# A nanobody interface with UPF0102 protein A2039_00135

A protein surface that mixes nonpolar and charged groups poses a problem of balance. A binder can profit from covering the nonpolar ones, but every polar group it removes from water needs a new partner. The site studied here, on UPF0102 protein A2039_00135 from the Cyanobacteriota/Melainabacteria group, presented such a mixture across helix, loop and strand.

Target sequence: MKQQNFLKGKAGENLAINFLEKQGFKIIEKNWRFSRMGELDIIAKDKNTLVFIEVKARSSNFFGNPLESVDEKKFNKIQKLAEIYLTKNPNIDFKDIRFDLIGILLKEKPEITYFKGVY

Starting nanobody (VHH, 119 residues): QLQLQESGPGLVKPSETLSLTCTVSGGSINSGIYFWGWIRQPPGKGLEWIGHIILGRRTYYEPSLENRVTISVDTSKNQFSLKLSSVTAADTAVYYCARRLSDRDFDHRGQGTLVTVSS

A model of the two together, with the target as the first chain:
């Protein structure tokens, strides 16, 4: 569970990074952690929008749509981490903020689904 | 229950400053990374975004208004405000204060207050 989830997460994050760069995003941070609260998977700039991107990798469609795992409790944690990040990085420039989700189905050929503004 | 309530004069003379306050109850304007903003609806027109503030200090304004607009926060009163200087009849509108999660639609809005610019 832990080691397989780590490898799936890392493979998923690399795929997500490549996808985002092809879309013209500038990657700012990867796996930004704060204490024991958790981490922000990807922080990127989409023009003047600072985007906090969660990467959800799964091995089958059996677990359903990645959007079905988005809940208020998880979002509250992500918001808090993002707030701390911005407090620690007061000079980062942006005109808007967005929270996105990248779902990756890890099968023979990985399938990437991008959900903008899911929170 | 988060609630937003606009207050301020309903009549402002041309060339003076329009000043409105939004009082937030049932939640804190300090918490999270929500955008706290002002929108308006002139008679017979659609909604117009005026600007917003995030983290109590980062402001963004509609470019056509930015030289006349100030949005500020008073955390001790759980309020944020709008000042629009040098008003003309074109600034007559129903003004709403609102909260927005990200670049999505506002998730909470006040009932609105009519401000008329007239001699």
């Amino acid at each position: 569970m832990k080691q397989q989830n780590f490898l799936k997460g890392k493979a998923g994050e690399n795929l997500a990074i490549n996808f985002l760069e092809k879309q013209g995003f500038k990657i700012i941070e990867k796996n930004w952690r704060f204490s024991r609260m958790g981490e922000l998977d990807i922080i990127a700039k989409d023009k003047n929008t600072l985007v906090f991107i969660e990467v959800k990798a799964r091995s089958s469609n059996f677990f359903g749509n990645p959007l079905e795992s988005v809940d208020e409790k998880k979002f509250n944690k992500i918001q808090k981490l993002a707030e701390i990040y911005l407090t620690k990085n007061p000079n980062i420039d942006f005109k808007d903020i967005r929270f996105d989700l990248i779902g990756i189905l890890l099968k023979e050929k990985p399938e990437i689904t991008y959900f903008k503004g899911v929170y | 229950q988060l609630q937003l309530q606009e207050s301020g004069p309903g009549l402002v003379k041309p060339s003076e400053t329009l000043s409105l306050t939004c009082t937030v109850s049932g939640g804190s304007i300090n918490s999270g990374i929500y955008f706290w903003g002002w929108i308006r609806q002139p008679p017979g027109k659609g909604l117009e975004w005026i600007g917003h503030i995030i983290l109590g200090r980062r402001t963004y304004y509609e470019p056509s208004l930015e030289n006349r607009v100030t949005i500020s926060v008073d955390t001790s009163k759980n309020q944020f405000s709008l000042k629009l200087s040098s008003v003309t009849a074109a600034d007559t509108a129903v003004y709403y204060c609102a909260r927005r999660l990200s670049d999505r639609d506002f998730d909470h809005r006040g009932q609105g207050t009519l401000v008329t610019v007239s001699s």

A script chose substitutions in the binding loops, CDR1 to CDR3, and each design was built from and compared with the current lead, the best design up to that point. All structures and binding effects described here, however plausible, were computed rather than measured. Target residues are identified as such throughout, and all others belong to the binder.

## The binder's three loops

The starting nanobody, which had no reliably modelled position on the target, served as the initial lead. The variant combining I33→Y in CDR1 with R58→I and Y60→F in CDR2 showed a predicted loss in affinity. It added an aromatic ring to one loop and removed a charge and a hydroxyl from the other. Its placement was also uncertain, so no contact could explain the loss.

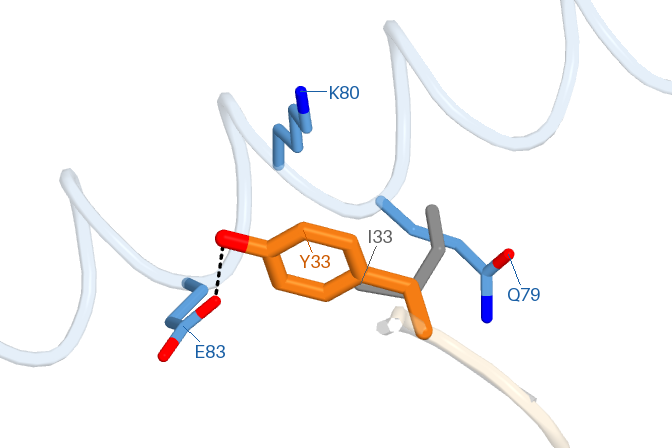
I33→Y near target Q79, K80 and E83, with the old binder laid onto the new pose, the old side chain in gray, the new one in orange and target residues in blue. Dashes in these pictures mark polar contacts in a single prediction; the discussion ignores those that don't recur across predictions.

When R58→H alone was put into the binder, predicted affinity held about level. Exchanging a long, positive side chain for a compact, mostly neutral ring left the binding geometry unresolved, and the substitution was not kept.

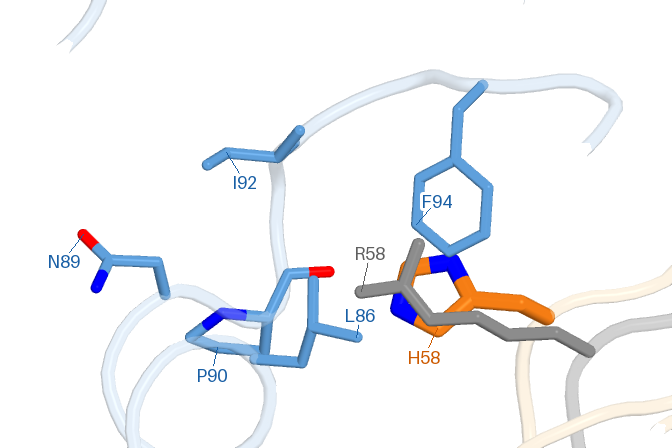
R58→H with target L86, N89, P90, I92 and F94.

For I33→L, the computed outcome against the current lead was essentially a tie. Leucine has the size and nonpolar character of isoleucine but branches farther from the backbone. This modest change to CDR1 produced no well-defined complex, and the lead stood.

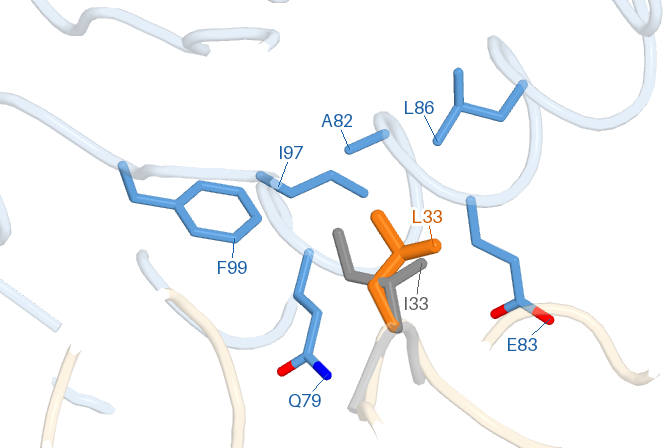
I33→L with target Q79, A82, E83, L86, I97 and F99.

The F35→Y variant, modelled against the target, lost affinity. It added only a hydroxyl to a CDR1 ring. Such a group can be costly to bury without a partner, but the structure was too uncertain to show whether that happened here.

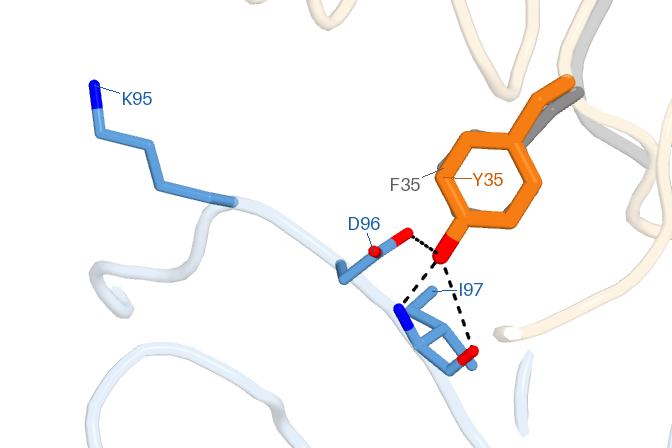
F35→Y with target K95, D96 and I97.

When R58→D in CDR2 and L101→D in CDR3 were introduced together, predicted affinity fell. One substitution reversed a charge, and the other replaced a nonpolar side chain with a carboxylate. Neither was tested alone, and there were no trustworthy contacts from which to apportion the loss.

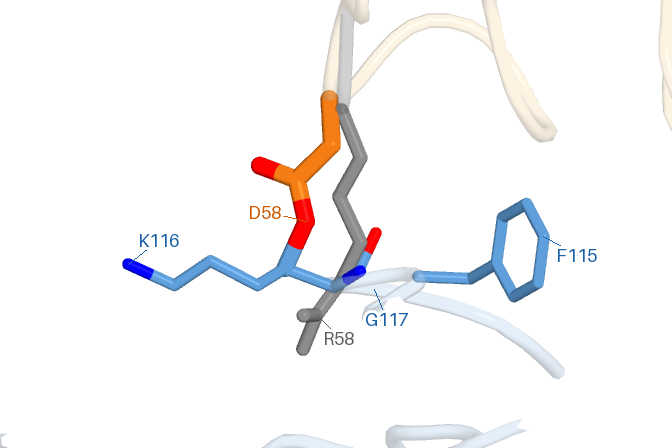
R58→D near target F115, K116 and G117, with the old binder laid onto the new pose.

The predicted result of L55→W with R57→W, relative to the current lead, was a loss. The tryptophans gave CDR2 much more aromatic surface, yet the nanobody still found no definite orientation. Added bulk at these positions was apparently not enough to create a fit.

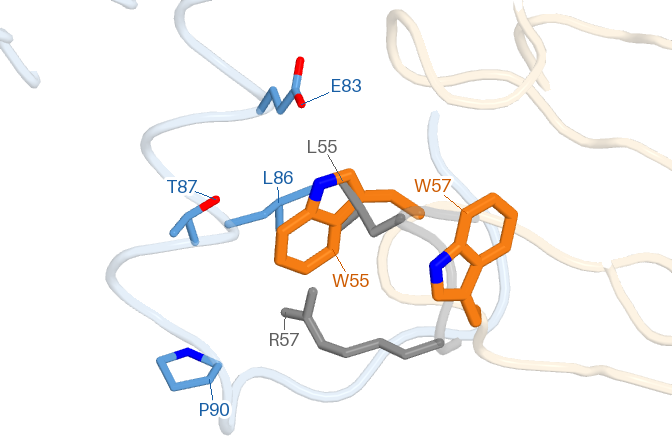
L55→W and R57→W with target E83, L86, T87 and P90.

The L101→I variant showed no appreciable change in computed affinity. This exchange of isomers preserved the size and hydrophobicity of the CDR3 side chain. The binding mode remained undetermined, and the design was set aside.

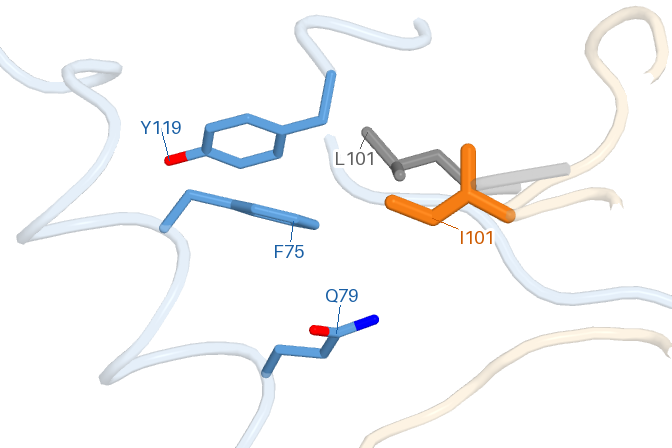
L101→I with target F75, Q79 and Y119.

With R100→Y in the binder, modelled affinity dropped. CDR3 gave up a flexible, positive side chain for a neutral ring, but neither complex was defined well enough to identify a lost interaction.

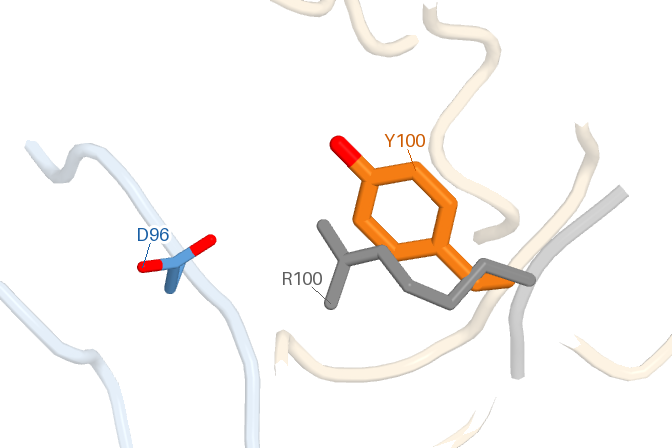
R100→Y with target D96.

The outcome for G32→Y with R58→Y, set against the current lead, was a predicted loss. Replacing glycine restricts the backbone as well as adding bulk, so CDR1 may have been disturbed. The change in CDR2 could equally have been responsible, and no dependable structure distinguished the two.

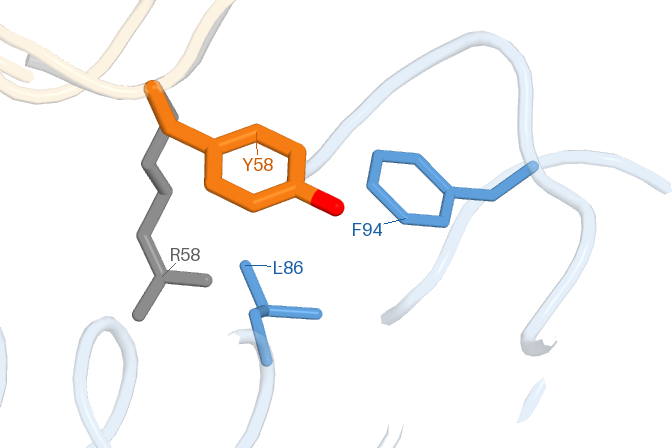
R58→Y near target L86 and F94, with the old binder laid onto the new pose.

The R104→F variant was predicted to bind more weakly. It traded a CDR3 charge for a hydrophobic ring without settling on the target, leaving the cause unclear. The starting sequence remained the current lead.

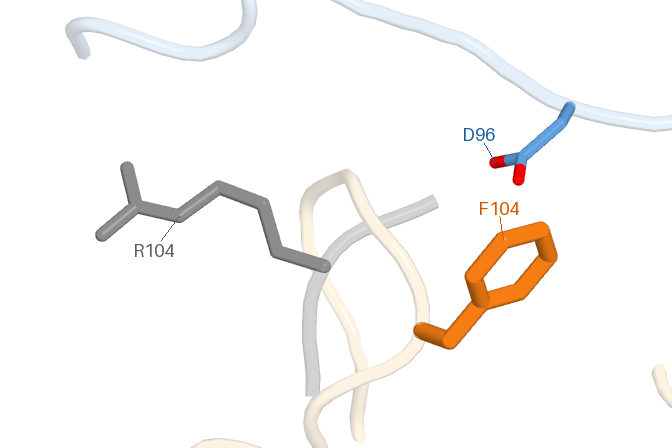
R104→F near target D96, with the old binder laid onto the new pose.

## The target's helix and adjoining loop

When I33→L, Y60→N and L101→F were put into the binder together, predicted affinity rose. The design became the current lead, and its complex could be modelled with confidence. L33 lay against target A82 and E83 in the helix and target I97 and F99 in the strand. F101 met target F75, Q79, F99 and Y119, a largely aromatic patch well suited to a phenyl ring. N60 rested against target K95 and hydrogen-bonded to its backbone, a natural role for a short amide.

I33→L had made little difference alone, which suggested that at least one of the other substitutions was needed. Their individual contributions were not isolated, and all three were carried forward.

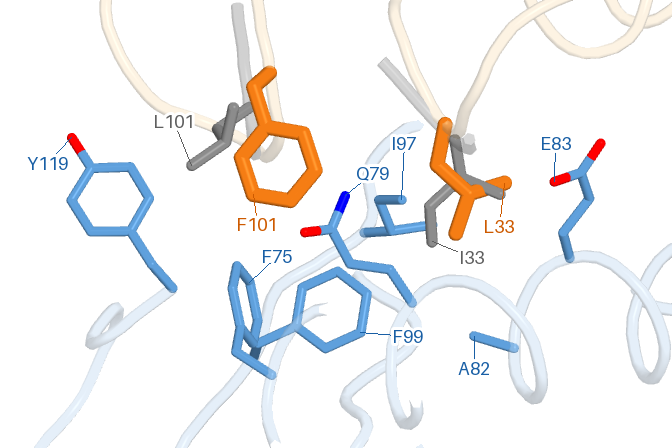
I33→L and L101→F with target F75, Q79, A82, E83, I97, F99 and Y119.

The binding outcome for R58→H, compared with this new lead, was a predicted gain. Arginine had hydrogen-bonded to the backbone of target N89, P90 and I92 while touching target P90 and F94. Histidine concentrated on target F94, packing against it and bonding to its backbone, and binder F35 and I54 also came into contact with that residue.

The shorter side chain may have let the binder close around the target's phenyl ring. The substitution was kept. Its neutral result in the starting sequence suggested that its value depended on the surrounding interface.

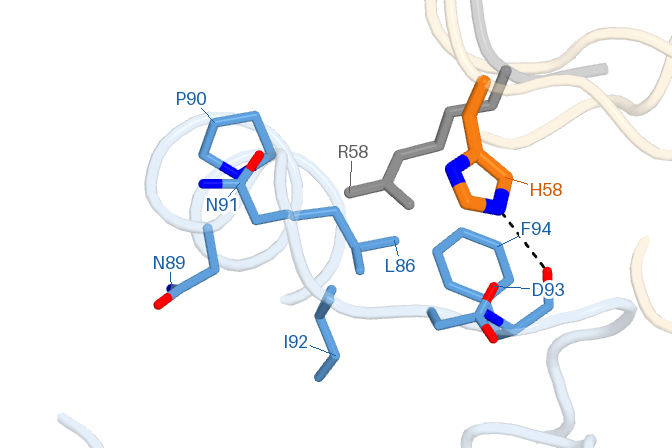
R58→H with target L86 and the stretch from N89 to F94.

## CDR3 and the target's strand

The S102→W variant left computed affinity about where it was. Serine had hydrogen-bonded to the backbone of target I97, whereas tryptophan spread across target F52, Q79, I97, R98, F99 and Y119. Elsewhere, L33 reached target L86, R100 bonded to the backbone of target K95, and D103 bonded to target Y119.

However, L33 and F101 both lost contact with target F99, and binder H52 lost its hydrogen bond to the backbone of target K95. The large indole seemed to gain its contacts at the expense of existing ones, and it was not adopted.

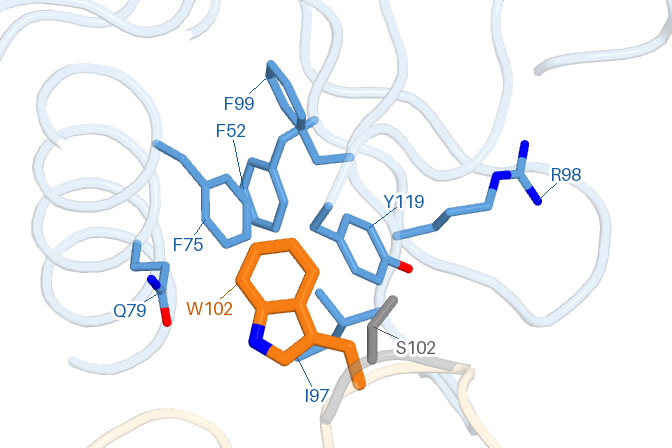
S102→W with target F52, F75, Q79, I97, R98, F99 and Y119.

When N30→S and S102→I were introduced, predicted affinity increased, and both entered the current lead. N30 had only grazed target E83, and S30 made no persistent contact. I102 replaced the serine hydrogen bond with nonpolar packing against target I97 and F99. D103 gained a backbone hydrogen bond with target D96, although their negative charges now lay close together. Meanwhile L33 drew away from target A82 and I97, and F35 from target F94.

Isoleucine plausibly suited the strand's nonpolar side chains while demanding less room than tryptophan. The gain nevertheless belonged to the pair, since neither substitution was tested separately.

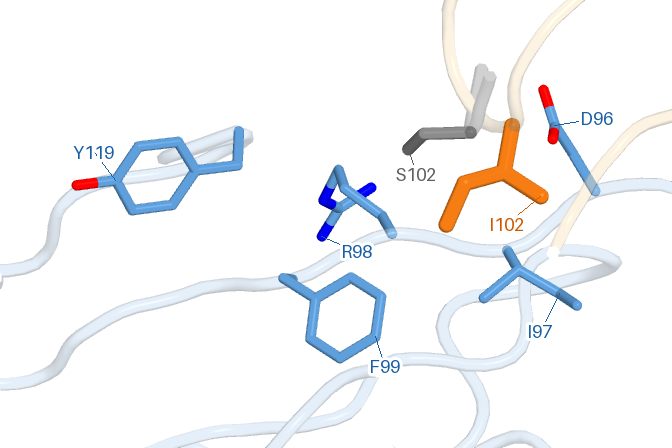
S102→I with target D96, I97, R98, F99 and Y119.

For D105→P, comparison with the current lead gave a predicted gain, and the proline was retained. Neither side chain made lasting contact with the target, so the effect was presumably indirect. F35 now packed against target F94 and I97, and the close approach between binder D103 and the like charge of target D96 disappeared. Proline limits backbone motion and here also removed a negative charge, either of which might have helped CDR3 sit more favorably.

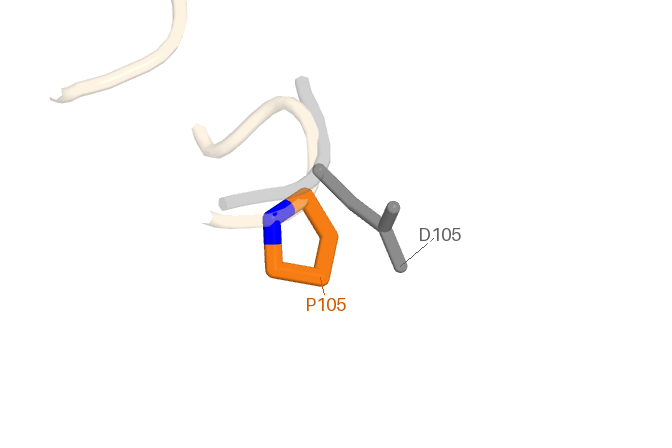
D105→P, with no target residue close enough to be drawn.

The R100→H variant showed a large loss in predicted affinity and was rejected. Arginine had formed a salt bridge with target D96, whereas the shorter, mostly uncharged histidine made no sustained contact. D103 lost its backbone-to-backbone hydrogen bond with target I97 and again approached the charge of target D96. R104 lost its bond to the backbone of target G117, and F35 parted from target I97.

The salt bridge therefore appeared to help hold CDR3 along the strand. The earlier loss with R100→Y was consistent with a need for arginine's charge and reach, although that design offered no reliable structure.

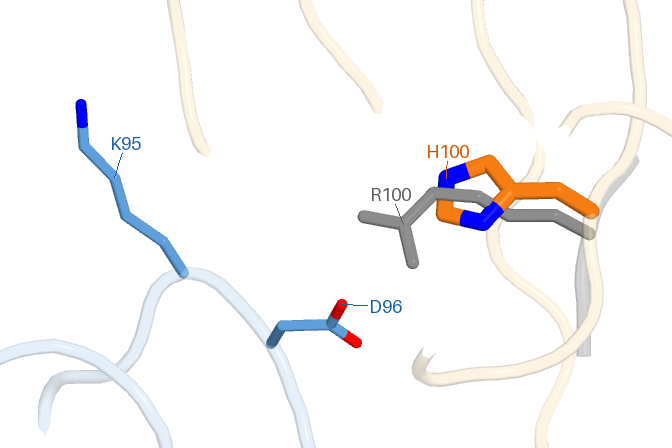
R100→H with target K95 and D96.

## The interface as a whole

The best design overall carried N30→S, I33→L, R58→H, Y60→N, L101→F, S102→I and D105→P. It was predicted to bind far better than the starting nanobody, through a confidently modelled interface.

Final sequence: QLQLQESGPGLVKPSETLSLTCTVSGGSISSGLYFWGWIRQPPGKGLEWIGHIILGRHTNYEPSLENRVTISVDTSKNQFSLKLSSVTAADTAVYYCARRFIDRPFDHRGQGTLVTVSS

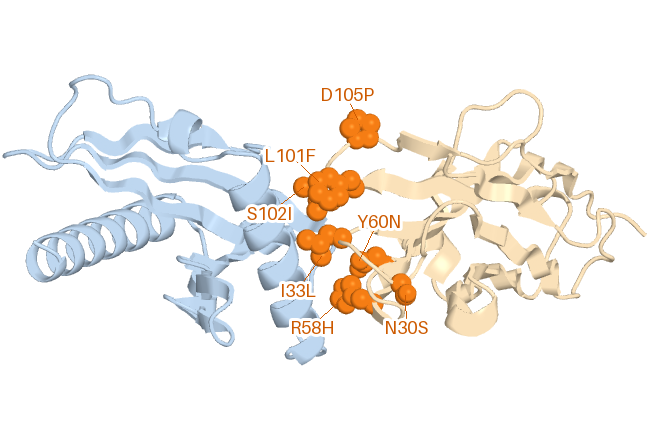
The whole final complex, with the target in pale blue, the binder in pale orange and the side chains that differ from the start as orange spheres.

The predictions favored nonpolar side chains fitted to the target's helix and strand. These were leucine at binder position 33 against target E83 and F99, an aromatic ring at 101 against target F75 and Q79, and a medium-sized aliphatic residue at 102 against target I97 and F99. At the target's loop, they favored F35, I54 and a compact H58 gathered around target F94, whose backbone was hydrogen-bonded by both H58 and N60 in the final model. Alongside them, L55 covered target L86 and R57 covered target P90.

Among polar contacts, the clearest preference was for arginine at 100, opposite target D96. Hydrogen bonds involving backbone groups joined G32 to target E83, D103 to target I97 and R104 to target G117, and proline was favored at 105, outside the contact surface.

The predictions argued against replacing R100 with a neutral ring and, on weaker evidence from the poorly defined early complexes, against F35→Y, R104→F, paired aspartates at 58 and 101, and the combinations that added large aromatics to CDR1 or CDR2. Tryptophan at 102 touched more of the target for no net benefit, so the favored side chain was one that fitted its patch while leaving room for its neighbors.